User: The target is a putative thioredoxin superfamily protein from asterids: MAVQVPKSKPLTIKPSYSYPSEKMAVVTRLVKDRAVVIFSKSSCCICHSIKTLICSFGANPTVYELDERAGGQQIEKELIALGCKPCVPAVFIGQELVGGSNEIMSLHLKGKLVPLLIKERAIWL

The starting antibody Fv, numbered sequentially along each chain, is: VH: QVQLVQSGAEVKKPGASVKVSCKAFGYTDTDYGTHWVRQAPGQGLEWVGWINDKKNEINYAQKFQGRVTMTRDTSISTAYMELSRLRSDDTAVYYCARLNDDDTIQLIWGQGTMVTVSS VL: DIQMTQSPSSVSASVGDRVTIACRASESVGYRLNWYQQRPGKAPQLLIYASYYLASGVPSRFSGSGSGTDFTLTINSLQPEDFATYYCQQNLNGTKTFGGGTKLEIK

This is the structural model for those sequences.
């Protein structure tokens, strides 16, 4: 059916990570082709809580523990540049930054988290 | 606007195979997948399996492993379910279902295909 | 496979009643529990997903609750169009299993 303007095959969620600056290059690569990505630190209790919540709906997030990997400081700089304060947890769903614990909990309490996970194919009906 | 249209009723002998089609209309090219559910006359619902249109992810209920094959032809927006070595207890209405192609959460169902297996 | 047990198997009720249907999983499914409504001769329709989220177009008199193994569908102020069979379904990763159904009939 060609009655509507063709949408690009990959869905682009606002805001797009279309700036190929060095400030964003690592985060862009790490979230590519992943339905859910959580940037975390192993010592962060709030990060664990957010991971547990998302997993409770059946999602399998890719978790990067920034205090346990080479290049973690670069990733922190990129997350701060995106406006993440604190820099973790930082949650991406459908390659789009959703935010930290406050933003995830807001979506959850408004009943919008699970629909987002379904539409971004992190979980299925 | 979106809908699923299934192939017509089938009558089969035990031991034969059946292939049911499910053509999607009004969908954009998304990876929501197609579920297959059956219902024997007077009985409850039974999940048969699921195929993801873009990830080639296929899951079958354990009961049907080795007898069911789910495929798709994206060029005509059609999913297929083939069940082999039919027996009388495979007599059922077979439904396909897909997630609605908008911002909401709803399943769209095909009209059902009656498959009758009798001697 | 995870077994899903619904109770009761049938219930008679009047328009305006509050009806509660239970569903139990043989092992924890977290929130991975859907409810379906099926009217006679029709395909099923998704009613509730993820234990308590209403599918699009479902009236607010329907609600779901529960997590883990025990789940409940509640219909407040029953309407004539609500007389149908209701199925729960676990959809935890890799397997999906329906309950046996609960038939809701006019008293």
């Amino acid at each position: 059916m060609a009655v509507q303007v063709p949408k690009s095959k990959p869905l682009t969620i606002k805001p797009s990570y279309s700036y190929p600056s060095e400030k964003m290059a690592v985060v862009t690569r790490l979230v590519k082709d992943r339905a859910v990505v959580i940037f975390s630190k192993s010592s962060c209790c709030i990060c664990h809580s957010i991971k547990t919540l998302i997993c409770s709906f059946g999602a399998n997030p890719t978790v990067y523990e920034l205090d346990e990997r080479a290049g973690g400081q670069q990733i922190e700089k990129e997350l701060i540049a995106l406006g993440c304060k604190p820099c973790v947890p930082a949650v991406f769903i459908g390659q789009e930054l959703v935010g930290g614990s406050n933003e995830i909990m807001s979506l959850h309490l408004k009943g919008k988290l699970v629909p987002l996970l379904i539409k971004e194919r992190a979980i299925w009906l | 606007q979106v809908q699923l249209v299934q192939s017509g009723a089938e009558v089969k002998k035990p031991g034969a195979s059946v292939k049911v089609s499910c053509k999607a209309f009004g969908y954009t090219d998304t990876d929501y997948g197609t579920h297959w559910v059956r219902q024997a006359p007077g009985q409850g619902l039974e999940w048969v399996g699921w195929i993801n249109d873009k990830k080639n992810e296929i899951n079958y209920a354990q009961k049907f492993q080795g007898r069911v094959t789910m495929t798709r032809d994206t060029s005509i927006s059609t999913a297929y379910m083939e069940l082999s070595r039919l027996r009388s207890d495979d007599t059922a209405v077979y439904y396909c279902a897909r997630l609605n192609d908008d911002d909401t959460i709803q399943l769209i169902w095909g009209q059902g295909t009656m498959v009758t297996v009798s001697s | 496979d995870i077994q899903m047990t619904q109770s009761p198997s049938s219930v008679s009720a009047s328009v305006g009643d509050r009806v509660t249907i239970a569903c139990r999983a043989s092992e924890s499914v977290g929130y991975r529990l859907n409810w379906y409504q099926q009217r006679p001769g029709k395909a099923p329709q998704l009613l509730i997903y993820a234990s308590y989220y209403l599918a699009s177009g479902v009236p607010s008199r329907f609600s779901g609750s529960g997590s883990g193994t025990d789940f409940t569908l509640t219909i407040n102020s029953l309407q004539p169009e609500d007389f149908a069979t209701y199925y729960c379904q676990q959809n935890l990763n890799g397997t999906k299993t329906f309950g046996g159904g609960t038939k809701l009939e006019i008293k």

All structures and binding outcomes here are computational estimates, and none has been measured.

The first trial is VH D31Q + VL Y31K. VH D31 grazes target R121, and VL Y31 rests on target F57. What happens?

Expert: Predicted binding is about the same, so the starting design remains the current lead. VH Q31 gains a backbone hydrogen bond with target R121, while VL K31 loses target F57, perhaps an even trade.

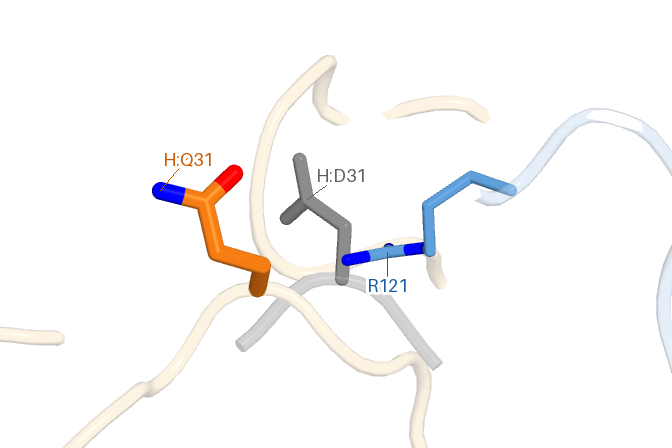
VH D31Q beside R121, with the old side chain gray, the new one orange and target residues blue. Here and below, any dashes link polar atoms that lie close in one sampled model; the discussion ignores those that don't recur across predictions.

User: What about VL Y49R? This framework tyrosine lies against target V114, P115, I118 and L125.

Expert: It is expected to be a far weaker binder. No reliable pose emerges, but a charged arginine probably suits this hydrophobic patch poorly.

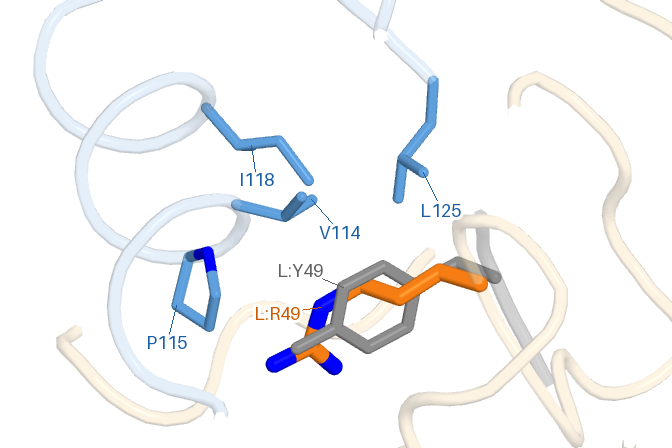
VL Y49R with target V114, P115, I118 and L125.

User: VH N52 hardly reaches target W124. How does VH N52K fare?

Expert: It is predicted to bind better and becomes the current lead. The lysine packs against W124, probably because its longer hydrocarbon stem can lie along the indole ring.

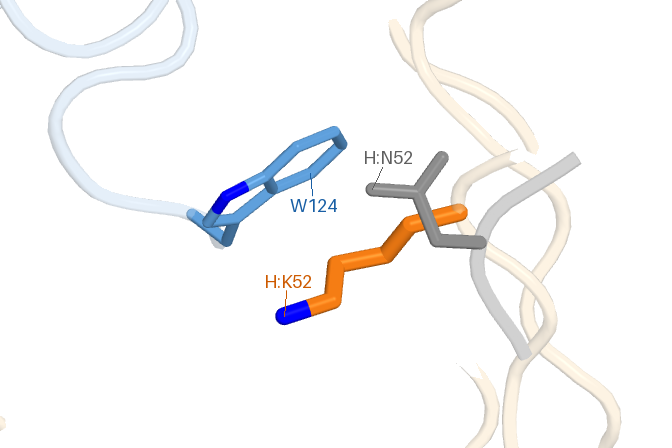
VH N52K beside target W124.

User: And VH L99F + VH L107Y? Both leucines touch target L125, and VH L99 also meets target I118 and K119.

Expert: The pair is computed to be unfavorable. Both rings reach L125, and the tyrosine hydrogen-bonds to its backbone, but VH N100, D102 and T104 lose their backbone hydrogen bonds to target K119. The added bulk may displace CDR-H3.

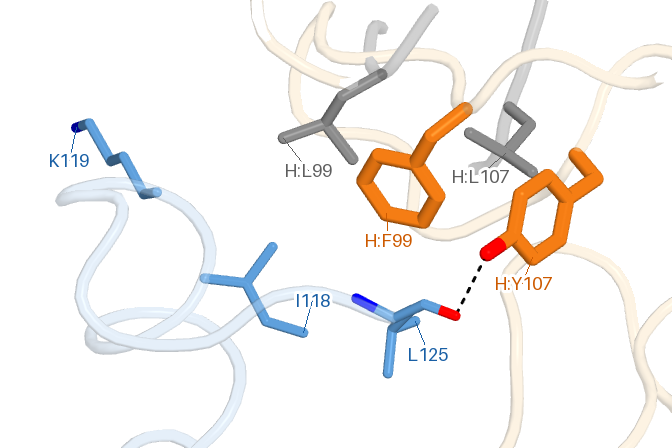
VH L99F + VH L107Y with target I118, K119 and L125.

User: Next is VH Y32D + VH L107M. The tyrosine skims target K119, R121 and W124, while the leucine contacts L125.

Expert: Little change is predicted, and the current lead stays. The aspartate forms a salt bridge with R121 and the methionine keeps L125, while VH L99 loses target K119. The cost of desolvating the charges may cancel their attraction.

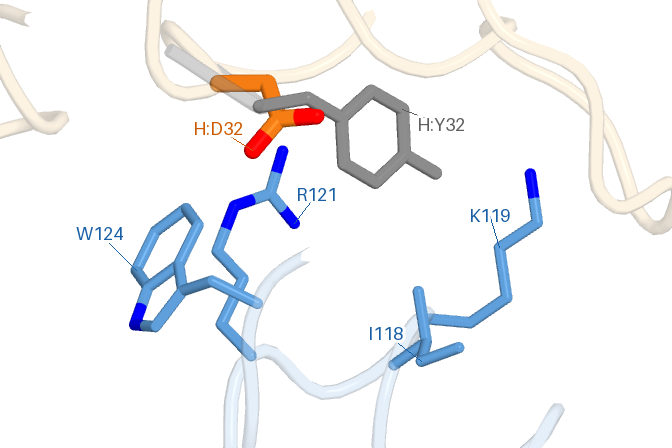
VH Y32D with target I118, K119, R121 and W124.

User: VL A50 only brushes target V114. What does VL A50G do?

Expert: It brings a predicted loss. Glycine makes no lasting contact, and removing the methyl group may leave a gap or loosen CDR-L2.

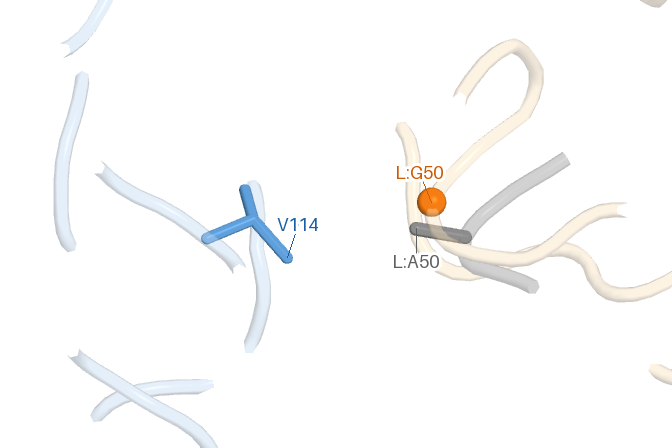
VL A50G beside target V114.

User: How about VH D103Y + VL R32K? The aspartate grazes target K119, and the arginine hydrogen-bonds to the target's F57 backbone and touches G58.

Expert: This design is predicted to bind worse. The lysine keeps those contacts and the tyrosine leans on K119, but VH L99, N100 and D102 lose their hold on that target lysine, which may outweigh the new packing.

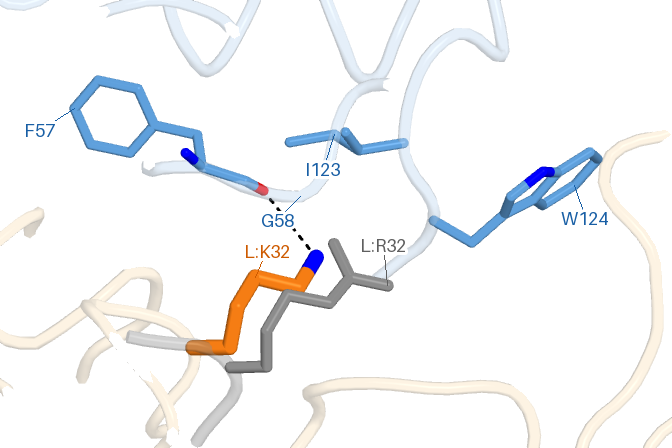
VL R32K with target F57, G58, I123 and W124.

User: And VH D103T + VL Y53F? That aspartate lightly touches target K119, while the tyrosine covers target G111, V114 and P115.

Expert: The predicted loss is large. The threonine has no stable contact, the phenylalanine loses P115, and VH L99 and N100 lose contacts on the target helix, despite gains elsewhere. Poorer seating on that helix is plausible, though neither mutation is tested alone.

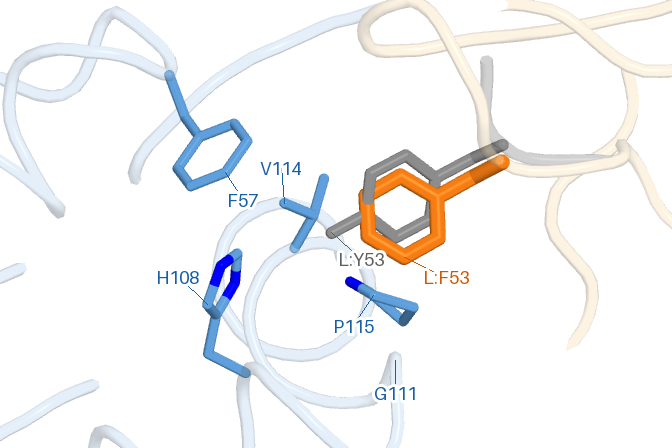
VL Y53F with target F57, H108, G111, V114 and P115.

User: VL N91 hydrogen-bonds to the backbone of target W124 and L125 and rests against L125. What comes of VL N91T?

Expert: It is computed to be roughly neutral and is not kept. Threonine scarcely reaches L125, so the asparagine's bonds may add little over bonds to water.

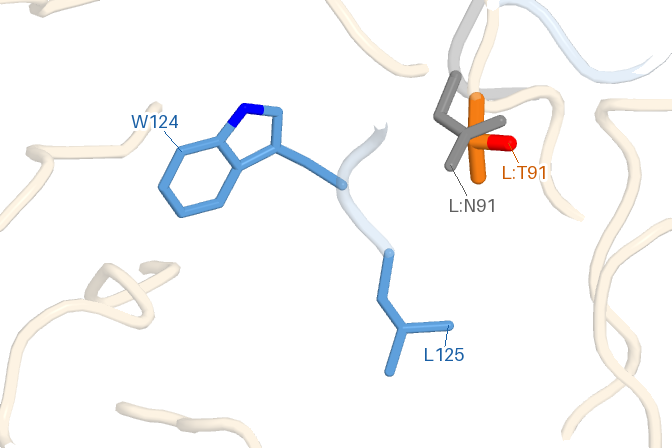
VL N91T with target W124 and L125.

User: What of VH D31G + VL Y49W? The aspartate has a backbone hydrogen bond with target R121, and the tyrosine sits on target V114, I118 and L125.

Expert: The pair is predicted to bind far worse. The pose shifts, with tryptophan trading I118 for F57, glycine barely reaching R121, and CDR-H3 losing bonds to target K119. The larger ring may not fit, though the glycine could contribute.

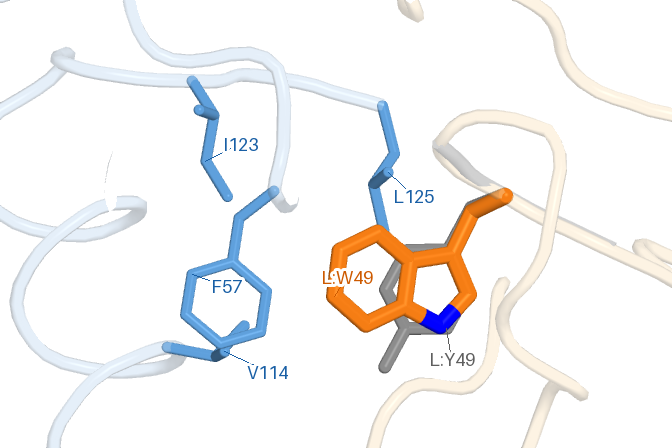
VL Y49W with target F57, V114, I123 and L125, the old binder overlaid on the new pose.

User: Next is VL R32Q + VL N91Y. The arginine bonds to the target's F57 backbone and touches G58, and the asparagine bonds to its W124 and L125 backbone.

Expert: This is expected to be a stronger binder and becomes the current lead. The glutamine lies against F57 and G58. The tyrosine takes over the F57 backbone bond and contacts F57, I123 and L125. VL Y52 also reaches target F57, while VH H35 replaces VH I105 and L107 against target L125. A ring bridging these hydrophobic residues may explain the gain, but the credit belongs to the pair.

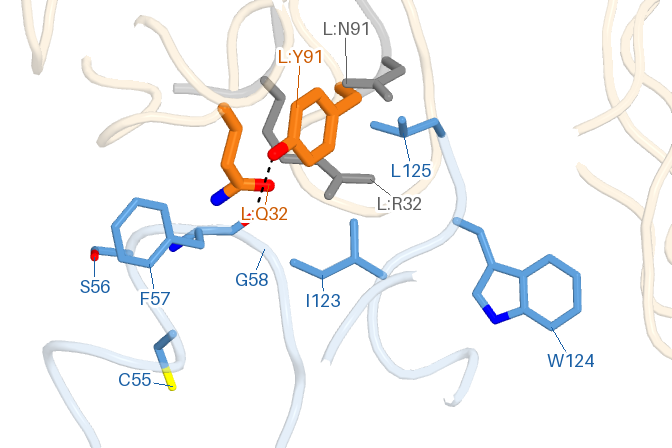
VL R32Q + VL N91Y with target F57, G58, I123, W124 and L125.

User: And VH Y32D + VL Y91T? VH Y32 now rests on target R121, and VL Y91 spans target F57, I123 and L125.

Expert: Together they are computed to be unfavorable. The aspartate forms a salt bridge with R121, but the threonine only skims L125. Since VH Y32D appears earlier in a neutral pair, losing the VL ring is the likelier cause.

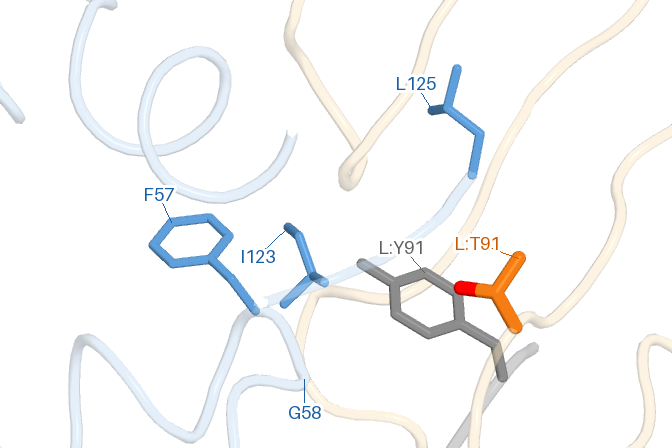
VL Y91T with target F57, G58, I123 and L125.

User: VL N34 makes marginal contact with target L125. How does VL N34W do?

Expert: A much weaker binder is expected. Tryptophan packs against L125, but VL Y52 loses its packing and VL Y91 its hydrogen bond with target F57, suggesting that the indole crowds its neighbors.

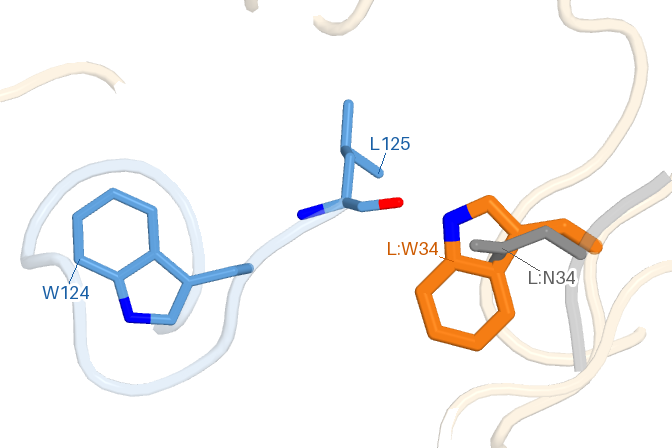
VL N34W with target W124 and L125.

User: What about VH D103E, where the aspartate grazes target K119?

Expert: Predicted binding hardly moves, so the current lead stands. Glutamate also just grazes K119, consistent with a peripheral position.

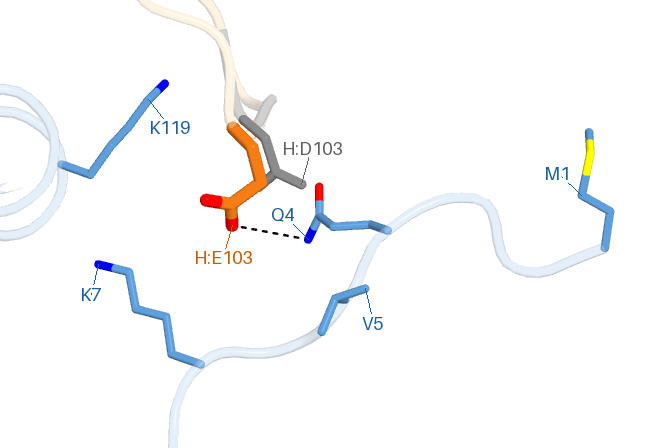
VH D103E with target M1, Q4, V5, K7 and K119.

User: VH N100 also brushes target K119. What follows from VH N100L?

Expert: It is predicted to bind about as well and is not kept. Leucine finds no steady partner, and VH D102, T104 and I105 let go of target K119. The contacts do not explain why this costs so little.

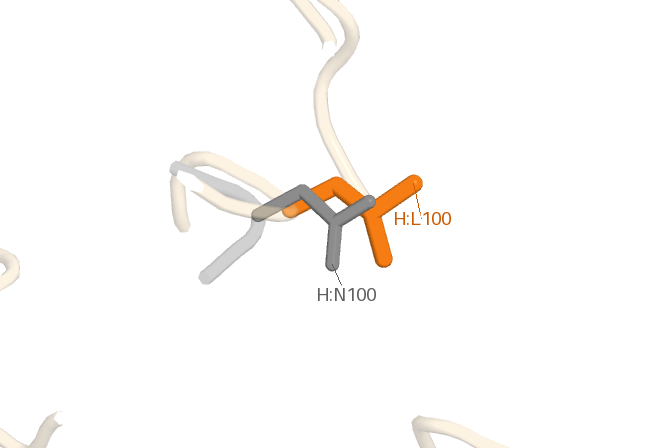
VH N100L, with no target residue near enough to draw.

User: And VH D31S + VL Y52H? The aspartate has packing and a backbone hydrogen bond with target R121, and the tyrosine lies against target F57.

Expert: The result is a predicted loss. Serine hydrogen-bonds to R121 without packing, and histidine hardly meets F57. Reduced packing at either site could be responsible.

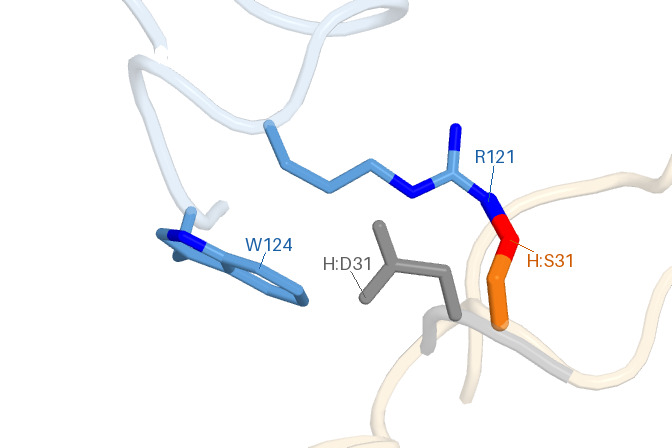
VH D31S with target R121 and W124.

User: VH T104 has a backbone hydrogen bond to target K119. What does VH T104E change?

Expert: Computed binding is essentially unchanged, and the current lead stays. The bond persists, probably because it does not depend on this side chain.

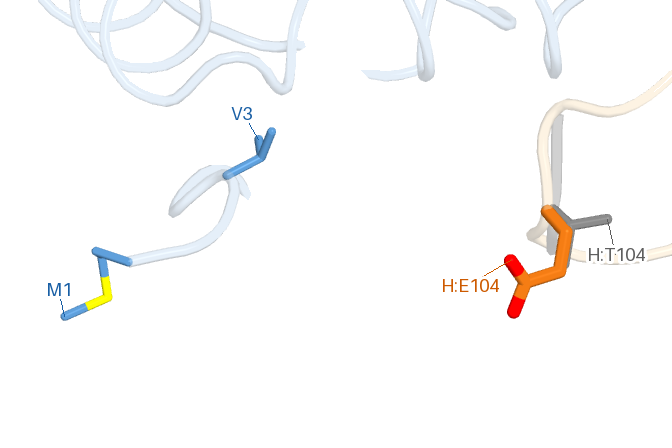
VH T104E with target M1 and V3.

User: Which design is best overall, and what does this target want?

Expert: The best carries VH N52K + VL R32Q + VL N91Y and is predicted to bind far better than the start: VH: QVQLVQSGAEVKKPGASVKVSCKAFGYTDTDYGTHWVRQAPGQGLEWVGWIKDKKNEINYAQKFQGRVTMTRDTSISTAYMELSRLRSDDTAVYYCARLNDDDTIQLIWGQGTMVTVSS VL: DIQMTQSPSSVSASVGDRVTIACRASESVGYQLNWYQQRPGKAPQLLIYASYYLASGVPSRFSGSGSGTDFTLTINSLQPEDFATYYCQQYLNGTKTFGGGTKLEIK

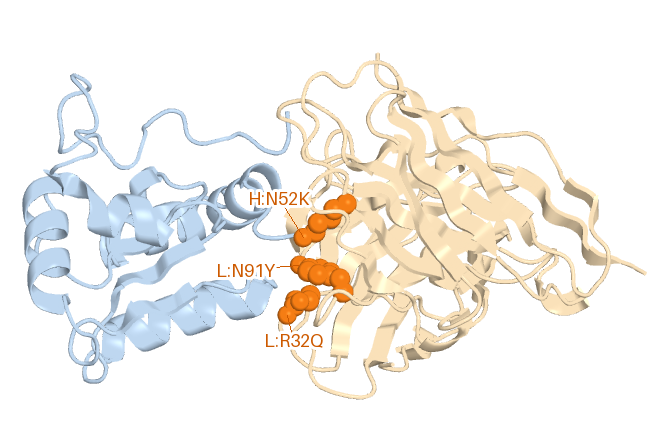
The final complex, with the target pale blue, the binder pale orange and the mutated side chains as orange spheres.

The predictions favor well-fitted packing on the target's hydrophobic surface. They prefer tyrosines at VL 49 and 53 against the target helix around V114, with alanine over glycine at VL 50. Around target F57, they favor tyrosine at VL 91 paired with glutamine at VL 32, supported by VL Y52. Target W124 suits the long lysine at VH 52, alongside VH W50.

CDR-H3 supplies aliphatic packing on target I118 through VH L99 and I105, plus backbone bonds to target K119, although losing those bonds is not always costly. CDR-H1 meets target R121, where an extra salt bridge brings no predicted gain in the pairs tried.

The predictions argue against arginine at VL 49 and tryptophan at VL 34. From paired mutations, they also caution against tryptophan at VL 49 and aromatic rings at VH 99 and 107. A larger side chain seems to help where it reaches more hydrophobic surface without crowding the existing fit.